# A nanobody interface on a TlpA family disulfide reductase

The site on this betaproteobacterial TlpA family protein disulfide reductase mixes nonpolar side chains with arginines and an aspartate, spread over several loops and a short stretch of helix. A binder has to cover the nonpolar surface while accommodating the charges beside it. Every effect reported here, like every structure, rests on computation rather than measurement.

Target sequence: MAARAVALMVVALLWMPARAHAVAPGDLAPTFALPALDGGTVSLEAERGQVVWLDFWASWCAPCRQSFPWMAELQRRHGARGLRVLAVNVDVRSADARRFVARDPPPFAIALDPSGDLARRYAIRAMPTSVLIDPQGRVLAVHNGFRTTDTADLERRIERALDAAAGVADGATRR

Starting nanobody: DVQLQASGGGSVQAGGSLRLSCVASQNISDFIVVGWYRQVPGSQRERVALIFFDIIDYAGSVEGRFTISRDNAKNSIYLQMNNLKPEDSAVYYCRAFRRREYWGQGTQVTVSS

Predicted complex (target, then binder):
Amino acid sequence: MAARAVALMVVALLWMPARAHAVAPGDLAPTFALPALDGGTVSLEAERGQVVWLDFWASWCAPCRQSFPWMAELQRRHGARGLRVLAVNVDVRSADARRFVARDPPPFAIALDPSGDLARRYAIRAMPTSVLIDPQGRVLAVHNGFRTTDTADLERRIERALDAAAGVADGATRR
Amino acid sequence: DVQLQASGGGSVQAGGSLRLSCVASQNISDFIVVGWYRQVPGSQRERVALIFFDIIDYAGSVEGRFTISRDNAKNSIYLQMNNLKPEDSAVYYCRAFRRREYWGQGTQVTVSS
């Protein structure tokens, strides 16, 4: 009687850090809780139920600065419908961001990411980078850069997201 | 605990070129931001160029004329300055940031018309 000894090879599980991949439509947006510029905390999870325009910006970035008046108008026009603009600052010195916004304080929240950890998790490759996020935390769109020629299309995308979140049925009955 | 040594400044005629070098005393591959700033006496330091992760940004006044790069193997940050103008005259400082900010000593660039 030959007993077979089956040698179990113990395969060591190698924990390899996953490379950051660009955030894409359909993904769950990476969550965060970051210090706010004005004190307190900005959290993406706290915005569940809202449509979020998440914008990565820096005070040294001219297109980022140019987008601020437009984002302020978005917040004012659509805030009551459930739009939340969240601007994540990536200046390594948050005083630079504070100096910029002090000139014209925006009506939207500014989160501070001076370590760049959130920017890395979103794998941003352009400045600014904006991410449209639905009420369940899924990415609807990613927009790289800022050009005034894009603003009408971007606002239409935001309006469609708000309509979907409200559950507005197409086809109010026509006579 | 990181020291930055800037060099490569000098005097040049308008339209000329210079290449600035900044050597770090330690490995710079994990720095979040590296860059160049300049200062004219009596003014604040202004950003010239920086690298944030793999994103490069230039001040509008130097875009198309200056090129920032880094060589992690040599722990070095470079600024190639072409088509120099008298208004580019300044002391140039390299900057790097990891958990804290580091500045070089500065190198004088003088552009004569």

Numbering is sequential along each chain and follows no antibody scheme. All mutations are in the binder, and each step is compared with the working design, the best one so far.

## The nonpolar contacts of CDR3 and CDR2

Step 1 is F97H, in CDR3, where the phenylalanine packs against target V92. The predicted effect is that binding gets weaker. The variant has no reliable pose, so any explanation is tentative, but a more polar ring may cover the valine less well in these surroundings.

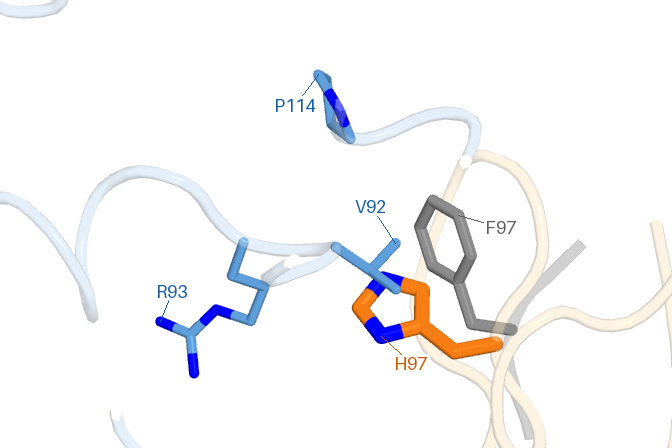
F97H near target V92, R93 and P114, with the old side chain gray, the new one orange and target residues blue. Dashes in these pictures mark polar contacts in a single prediction; some don't hold up in repeat predictions, and the text doesn't count them.

Step 2 is F52L/D54S/I55N/R95S. In CDR2, F52 contacts target W60, V90 and M127, D54 grazes target R125, and I55 lies along target I124 to M127. Binder R95, in CDR3, sits near the like charge of target R93. This set is predicted to weaken the interaction. No dependable pose emerges, and lost nonpolar surface at 52 and 55 is one possible cause.

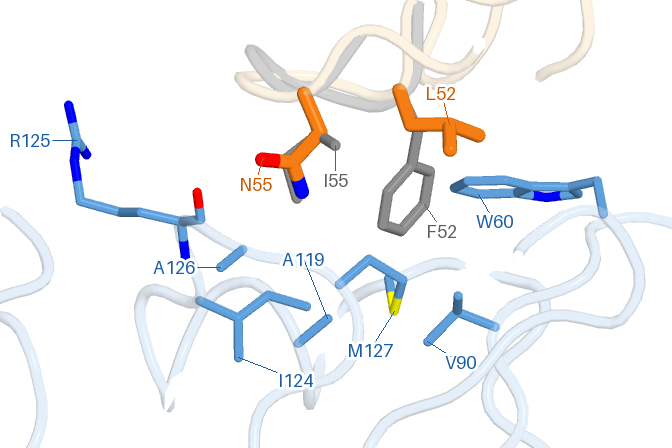
F52L and I55N overlaid on the earlier pose, with target W60, V90 and I124 to M127.

Step 3 is I32T/V33D/F97Y/R100S. In CDR1, I32 rests on target S115 and V33 brushes target V92. F97 covers that valine, while R100 has no steady partner. The combination weakens predicted binding and leaves the placement uncertain. An aspartate beside the valine could be costly, though it is not tested alone.

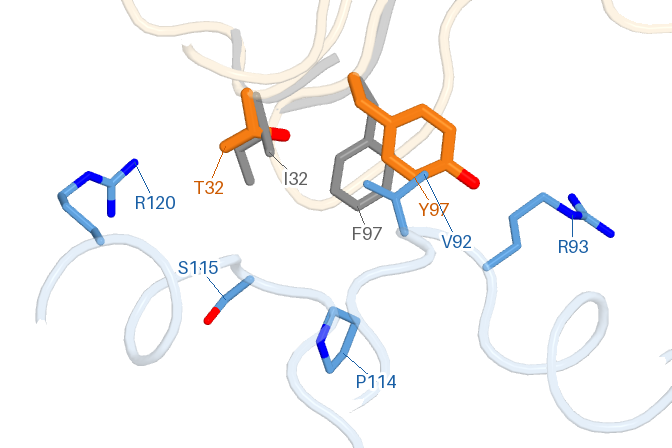
F97Y and I32T overlaid on the earlier pose, near target V92, S115 and R120.

Step 4, F97K, replaces the ring on target V92 with a flexible, charged chain. The prediction is impaired binding. With no settled pose to inspect, the result says only that lysine by itself does not suit the starting design.

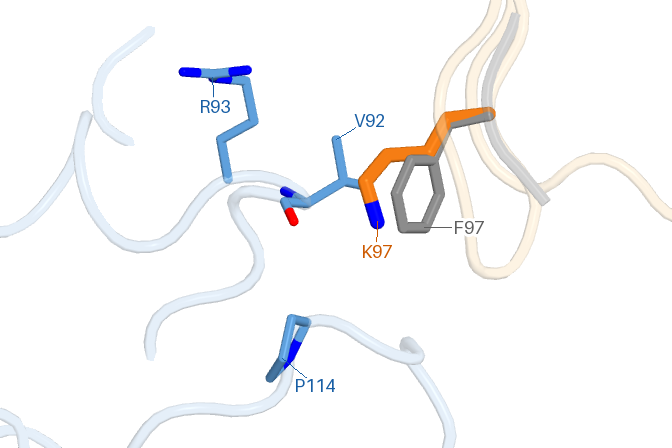
F97K overlaid on the earlier pose, beside target V92, R93 and P114.

Step 5, D54N, neutralizes an aspartate that only just reaches target R125. The predicted effect is weaker binding, and the pose is unreliable. Attraction to the arginine may matter, but so faint a contact hardly explains the loss.

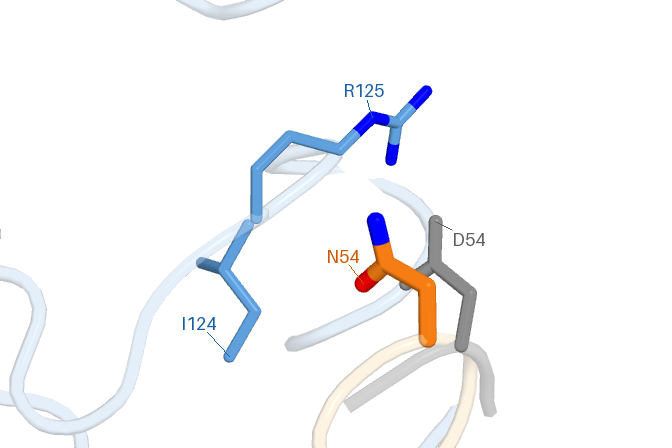
D54N beside target I124 and R125.

Step 6 is F52R/D57Y/F97V/E101D. Binder F52 and D57 both touch target W60, F97 touches target V92, and E101 forms a salt bridge with target R93. Together the mutations are expected to weaken the interaction. No convincing complex forms. A charge in the nonpolar patch and a shorter reach to the arginine are both plausible costs.

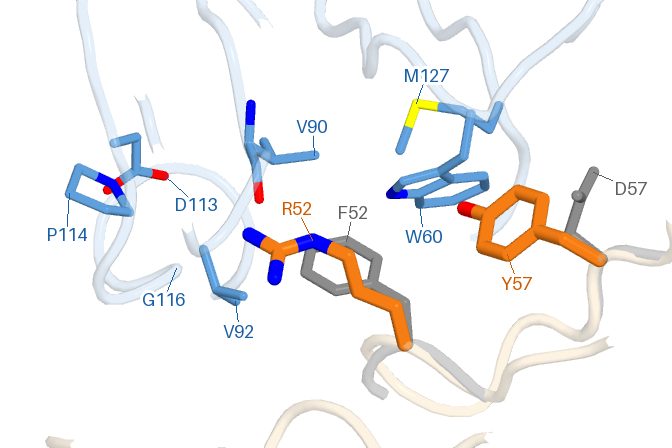
F52R and D57Y overlaid on the earlier pose, near target W60, V90 and M127.

Step 7, F52S, removes the ring that spans target W60, V90 and M127. It weakens predicted binding, with no trustworthy pose. Serine is probably too small and polar to cover this patch.

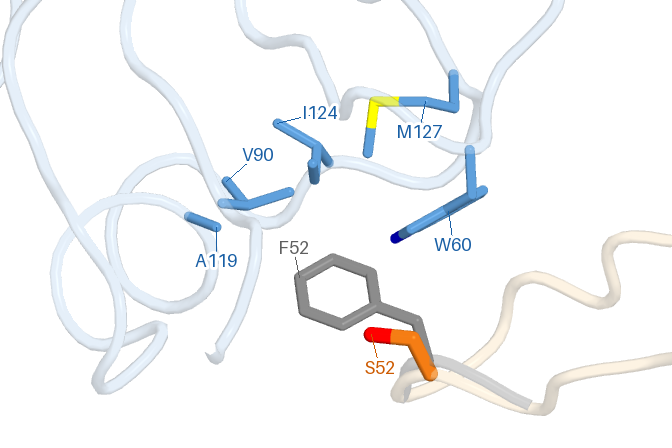
F52S overlaid on the earlier pose, facing target W60, V90 and M127.

Step 8, F97M, exchanges the ring against target V92 for a flexible nonpolar chain. The computed result is impaired binding, again without a clear pose. Hydrophobicity alone seems insufficient here. The starting design still stands.

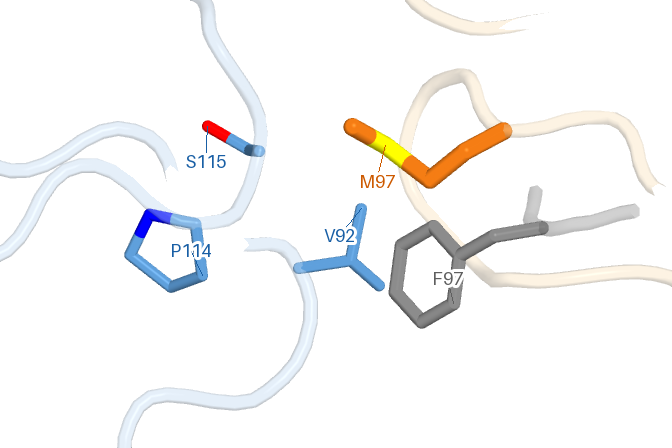
F97M near target V92, P114 and S115.

## The target helix and the neighborhood of its R93

Step 9 is F53L, in CDR2, where the ring lies against target G116, A119 and R120. The expected effect is that binding gets much stronger. Leucine keeps the contacts with A119 and R120 and gives up G116, while binder F52 now reaches target A119 too. A smaller side chain may let the loop settle more snugly against the helix. F53L is carried forward.

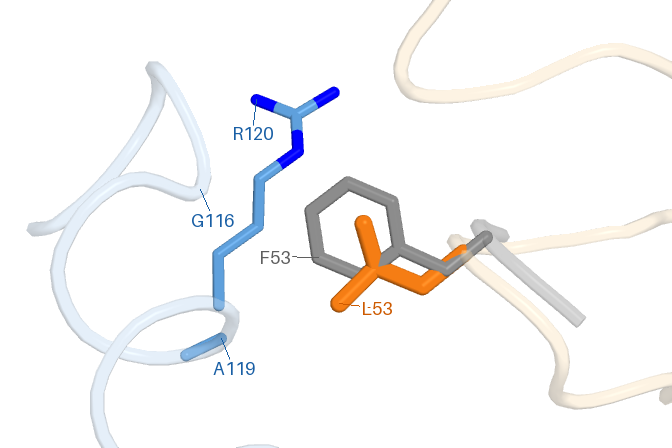
F53L against target G116, A119 and R120.

Step 10 is I32R/F52L/D54E/F97Y. Binder I32 now touches target S115 and G116, and F52 covers target W60, V90, A119 and M127. D54 has no steady contact, and F97 remains on target V92. The set is predicted to weaken the interaction severely. No pose is well defined. Shrinking F52 or bringing an arginine near target R120 could be responsible.

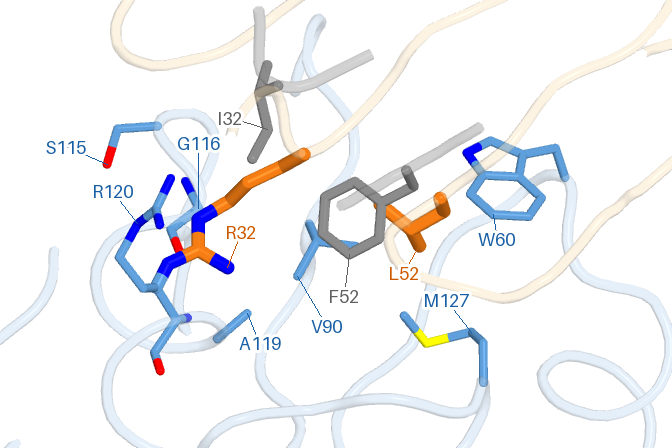
F52L and I32R near target W60, V90, S115, G116 and R120.

Step 11, R95N, changes an arginine that by now only skims target V92 and R93. It strengthens predicted binding. The asparagine makes no steady contact, so the gain may come from removing a positive charge near the target arginine. R95N joins the working design.

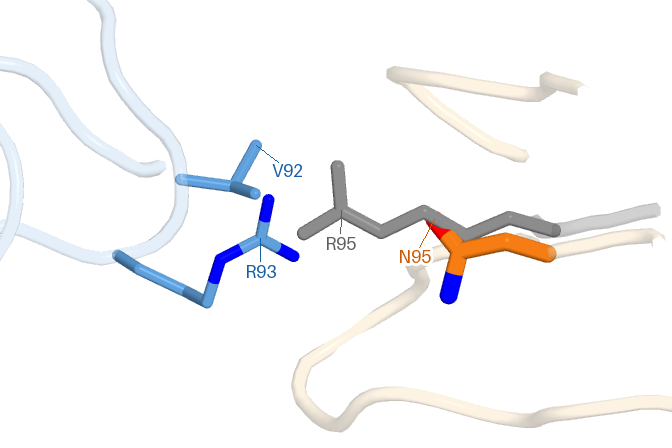
R95N beside target V92 and R93.

## The flanks of CDR2 and CDR3

Step 12, I55Y, enlarges the side chain lying along target I124, R125, A126 and M127. The prediction is greatly impaired binding. Tyrosine keeps A126 and M127 and reaches target W60, but loses I124 and R125. Binder F52 picks up target M127, and binder D30 gains a backbone hydrogen bond with target R120, yet these do not compensate. The ring probably fits this loop less well than compact isoleucine.

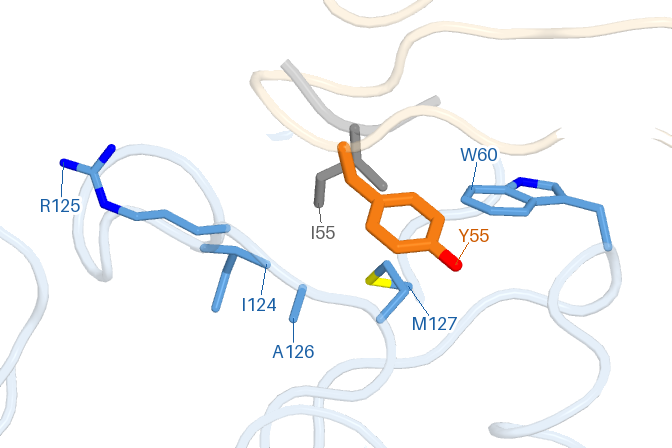
I55Y with target W60 and I124 to M127.

Step 13 is D30N/V33L/I55L/N95V. Binder D30 grazes target R120, V33 contacts target V92, I55 follows target I124 to M127, and N95 has no steady partner. The modelled effect is much weaker binding, with no reliable pose. Side-chain shape at 33 or 55 may matter, but the mutations cannot be separated.

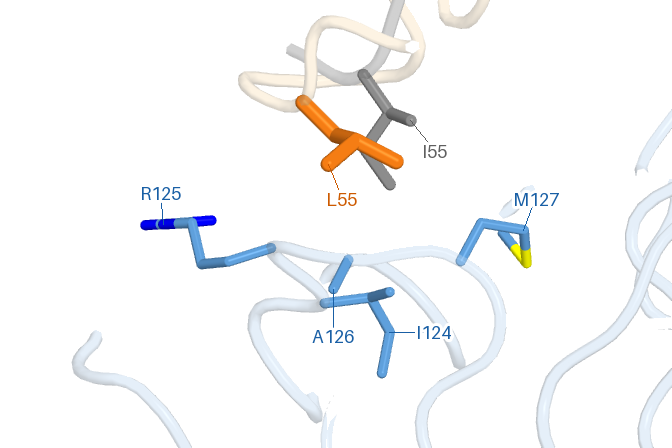
I55L along target I124, R125, A126 and M127.

Step 14, E101Q, takes the charge off a glutamate that packs against target R93 and forms a salt bridge with it. This is expected to weaken the interaction sharply. Glutamine makes only glancing contact with target V92 and R93, and binder I55 loses target I124. The extra D30 and F52 contacts of step 12 reappear, again without rescuing the design. Because glutamine and glutamate are nearly the same size, the charge is probably what counts.

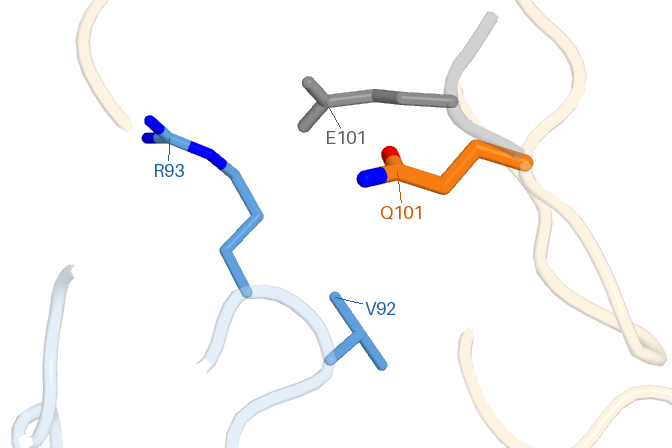
E101Q beside target V92 and R93.

Step 15 is F52W/L53E/D57I/N95Y. Binder F52 sits on target W60, V90 and A119, L53 on target A119 and R120, and D57 on target W60, while N95 makes no steady contact. The combination greatly weakens predicted binding and yields no firm pose. Crowding at 52 or a carboxylate against the alanine might each contribute.

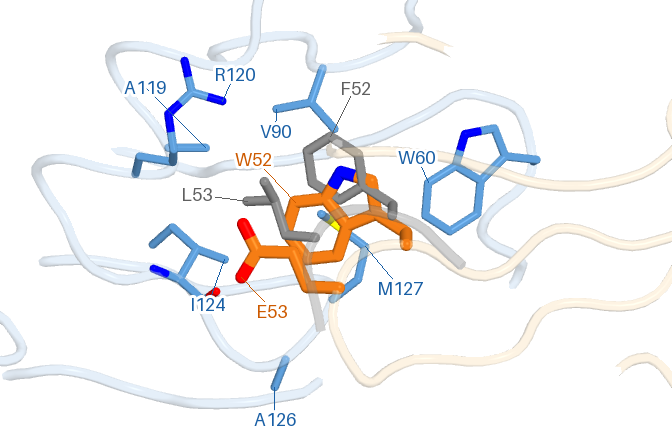
F52W and L53E near target W60, V90, A119 and R120.

## Around target S115 to R120

Step 16 is I28V/D30R/I32T/F97Y. Binder I28 has no steady contact, D30 brushes target R120, I32 rests on target G116, and F97 on target V92. The computed result is essentially unaltered binding. Threonine hydrogen-bonds to the backbone of target S115, tyrosine stays on the valine, and V28 and R30 find no steady partner. The substitutions are either tolerated or offset one another, and the set is not kept.

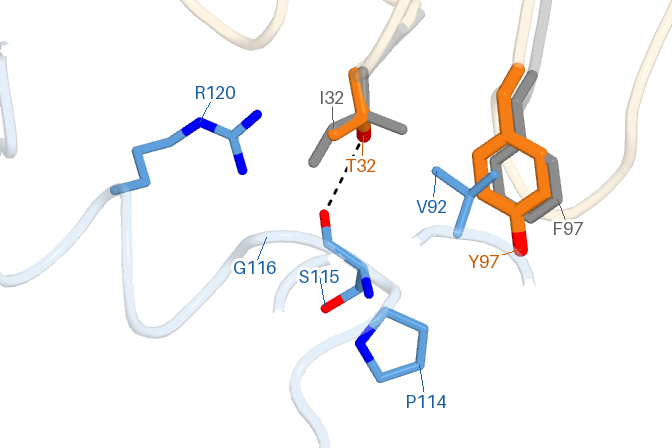
I32T and F97Y near target V92, S115 and G116.

Step 17, L53I, moves the branch point of the side chain against target A119 and R120. The predicted effect is that binding gets neither stronger nor weaker. Isoleucine makes the same contacts, suggesting that size matters more than branching here. Leucine stays.

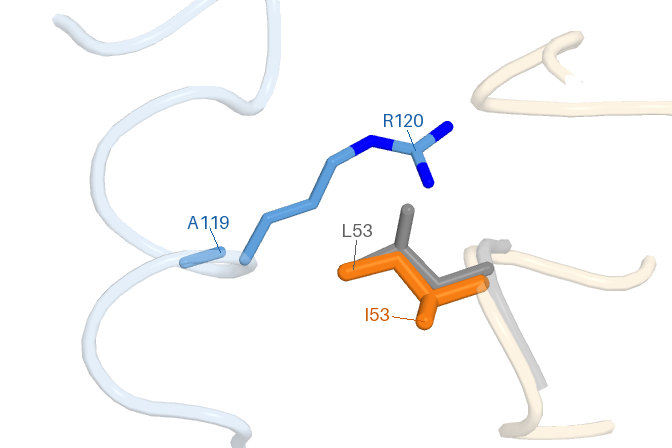
L53I against target A119 and R120.

Step 18 is D30K/I32N/V33T/F97K. Binder D30 lightly touches target R120, I32 rests on target G116, and V33 and F97 both contact target V92. The set is predicted to strengthen the interaction greatly, and it is kept. N32 retains G116 and hydrogen-bonds to target D117, R120 and the backbone of S115. T33 and K97 both pack against the valine, K30 only grazes R120, and binder F52 adds target G116. Binder R98 gains a salt bridge with target D117.

The new polar network is a plausible source of the gain, although no single mutation can take the credit. F97K alone is unfavorable in step 4, so its effect appears to depend on the surrounding sequence.

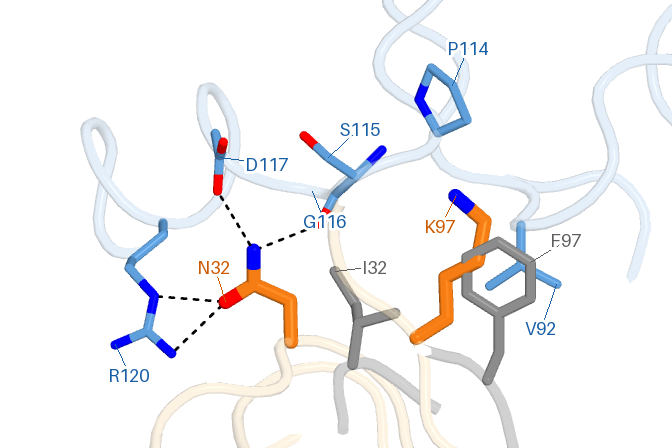
I32N and F97K near target V92, S115, G116, D117 and R120.

## What the target wants

The best design carries D30K/I32N/V33T/F53L/R95N/F97K. Its interface is confidently modelled, and its predicted binding is far stronger than that of the starting nanobody.

Final sequence: DVQLQASGGGSVQAGGSLRLSCVASQNISKFNTVGWYRQVPGSQRERVALIFLDIIDYAGSVEGRFTISRDNAKNSIYLQMNNLKPEDSAVYYCNAKRRREYWGQGTQVTVSS

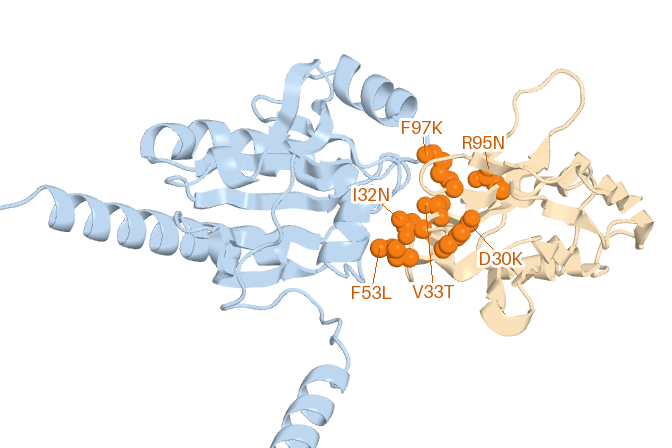
The final complex, with the target pale blue, the binder pale orange and side chains that differ from the start as orange spheres.

The predictions favor a nonpolar center built on CDR2: phenylalanine at 52 over target W60 and V90, leucine or isoleucine at 53 against target A119 and R120, and isoleucine at 55 along target I124 to M127. Binder R47, L50 and D57 also surround the target tryptophan.

Around that center, they favor matched polar groups. Target R93 pairs with binder E101, hydrogen-bonds to binder Y37, and is better served by asparagine than arginine at 95. In the best design, binder N32 hydrogen-bonds across target S115, D117 and R120, binder R98 and R99 form salt bridges with target D117, and binder T33 and K97 cover target V92.

The predictions argue against stripping the ring from 52, placing an aromatic side chain at 53 or 55, and neutralizing E101 or, less clearly, D54. Position 97 is best judged together with the rest of the design, since every lone substitution tried there weakens the starting nanobody's predicted binding.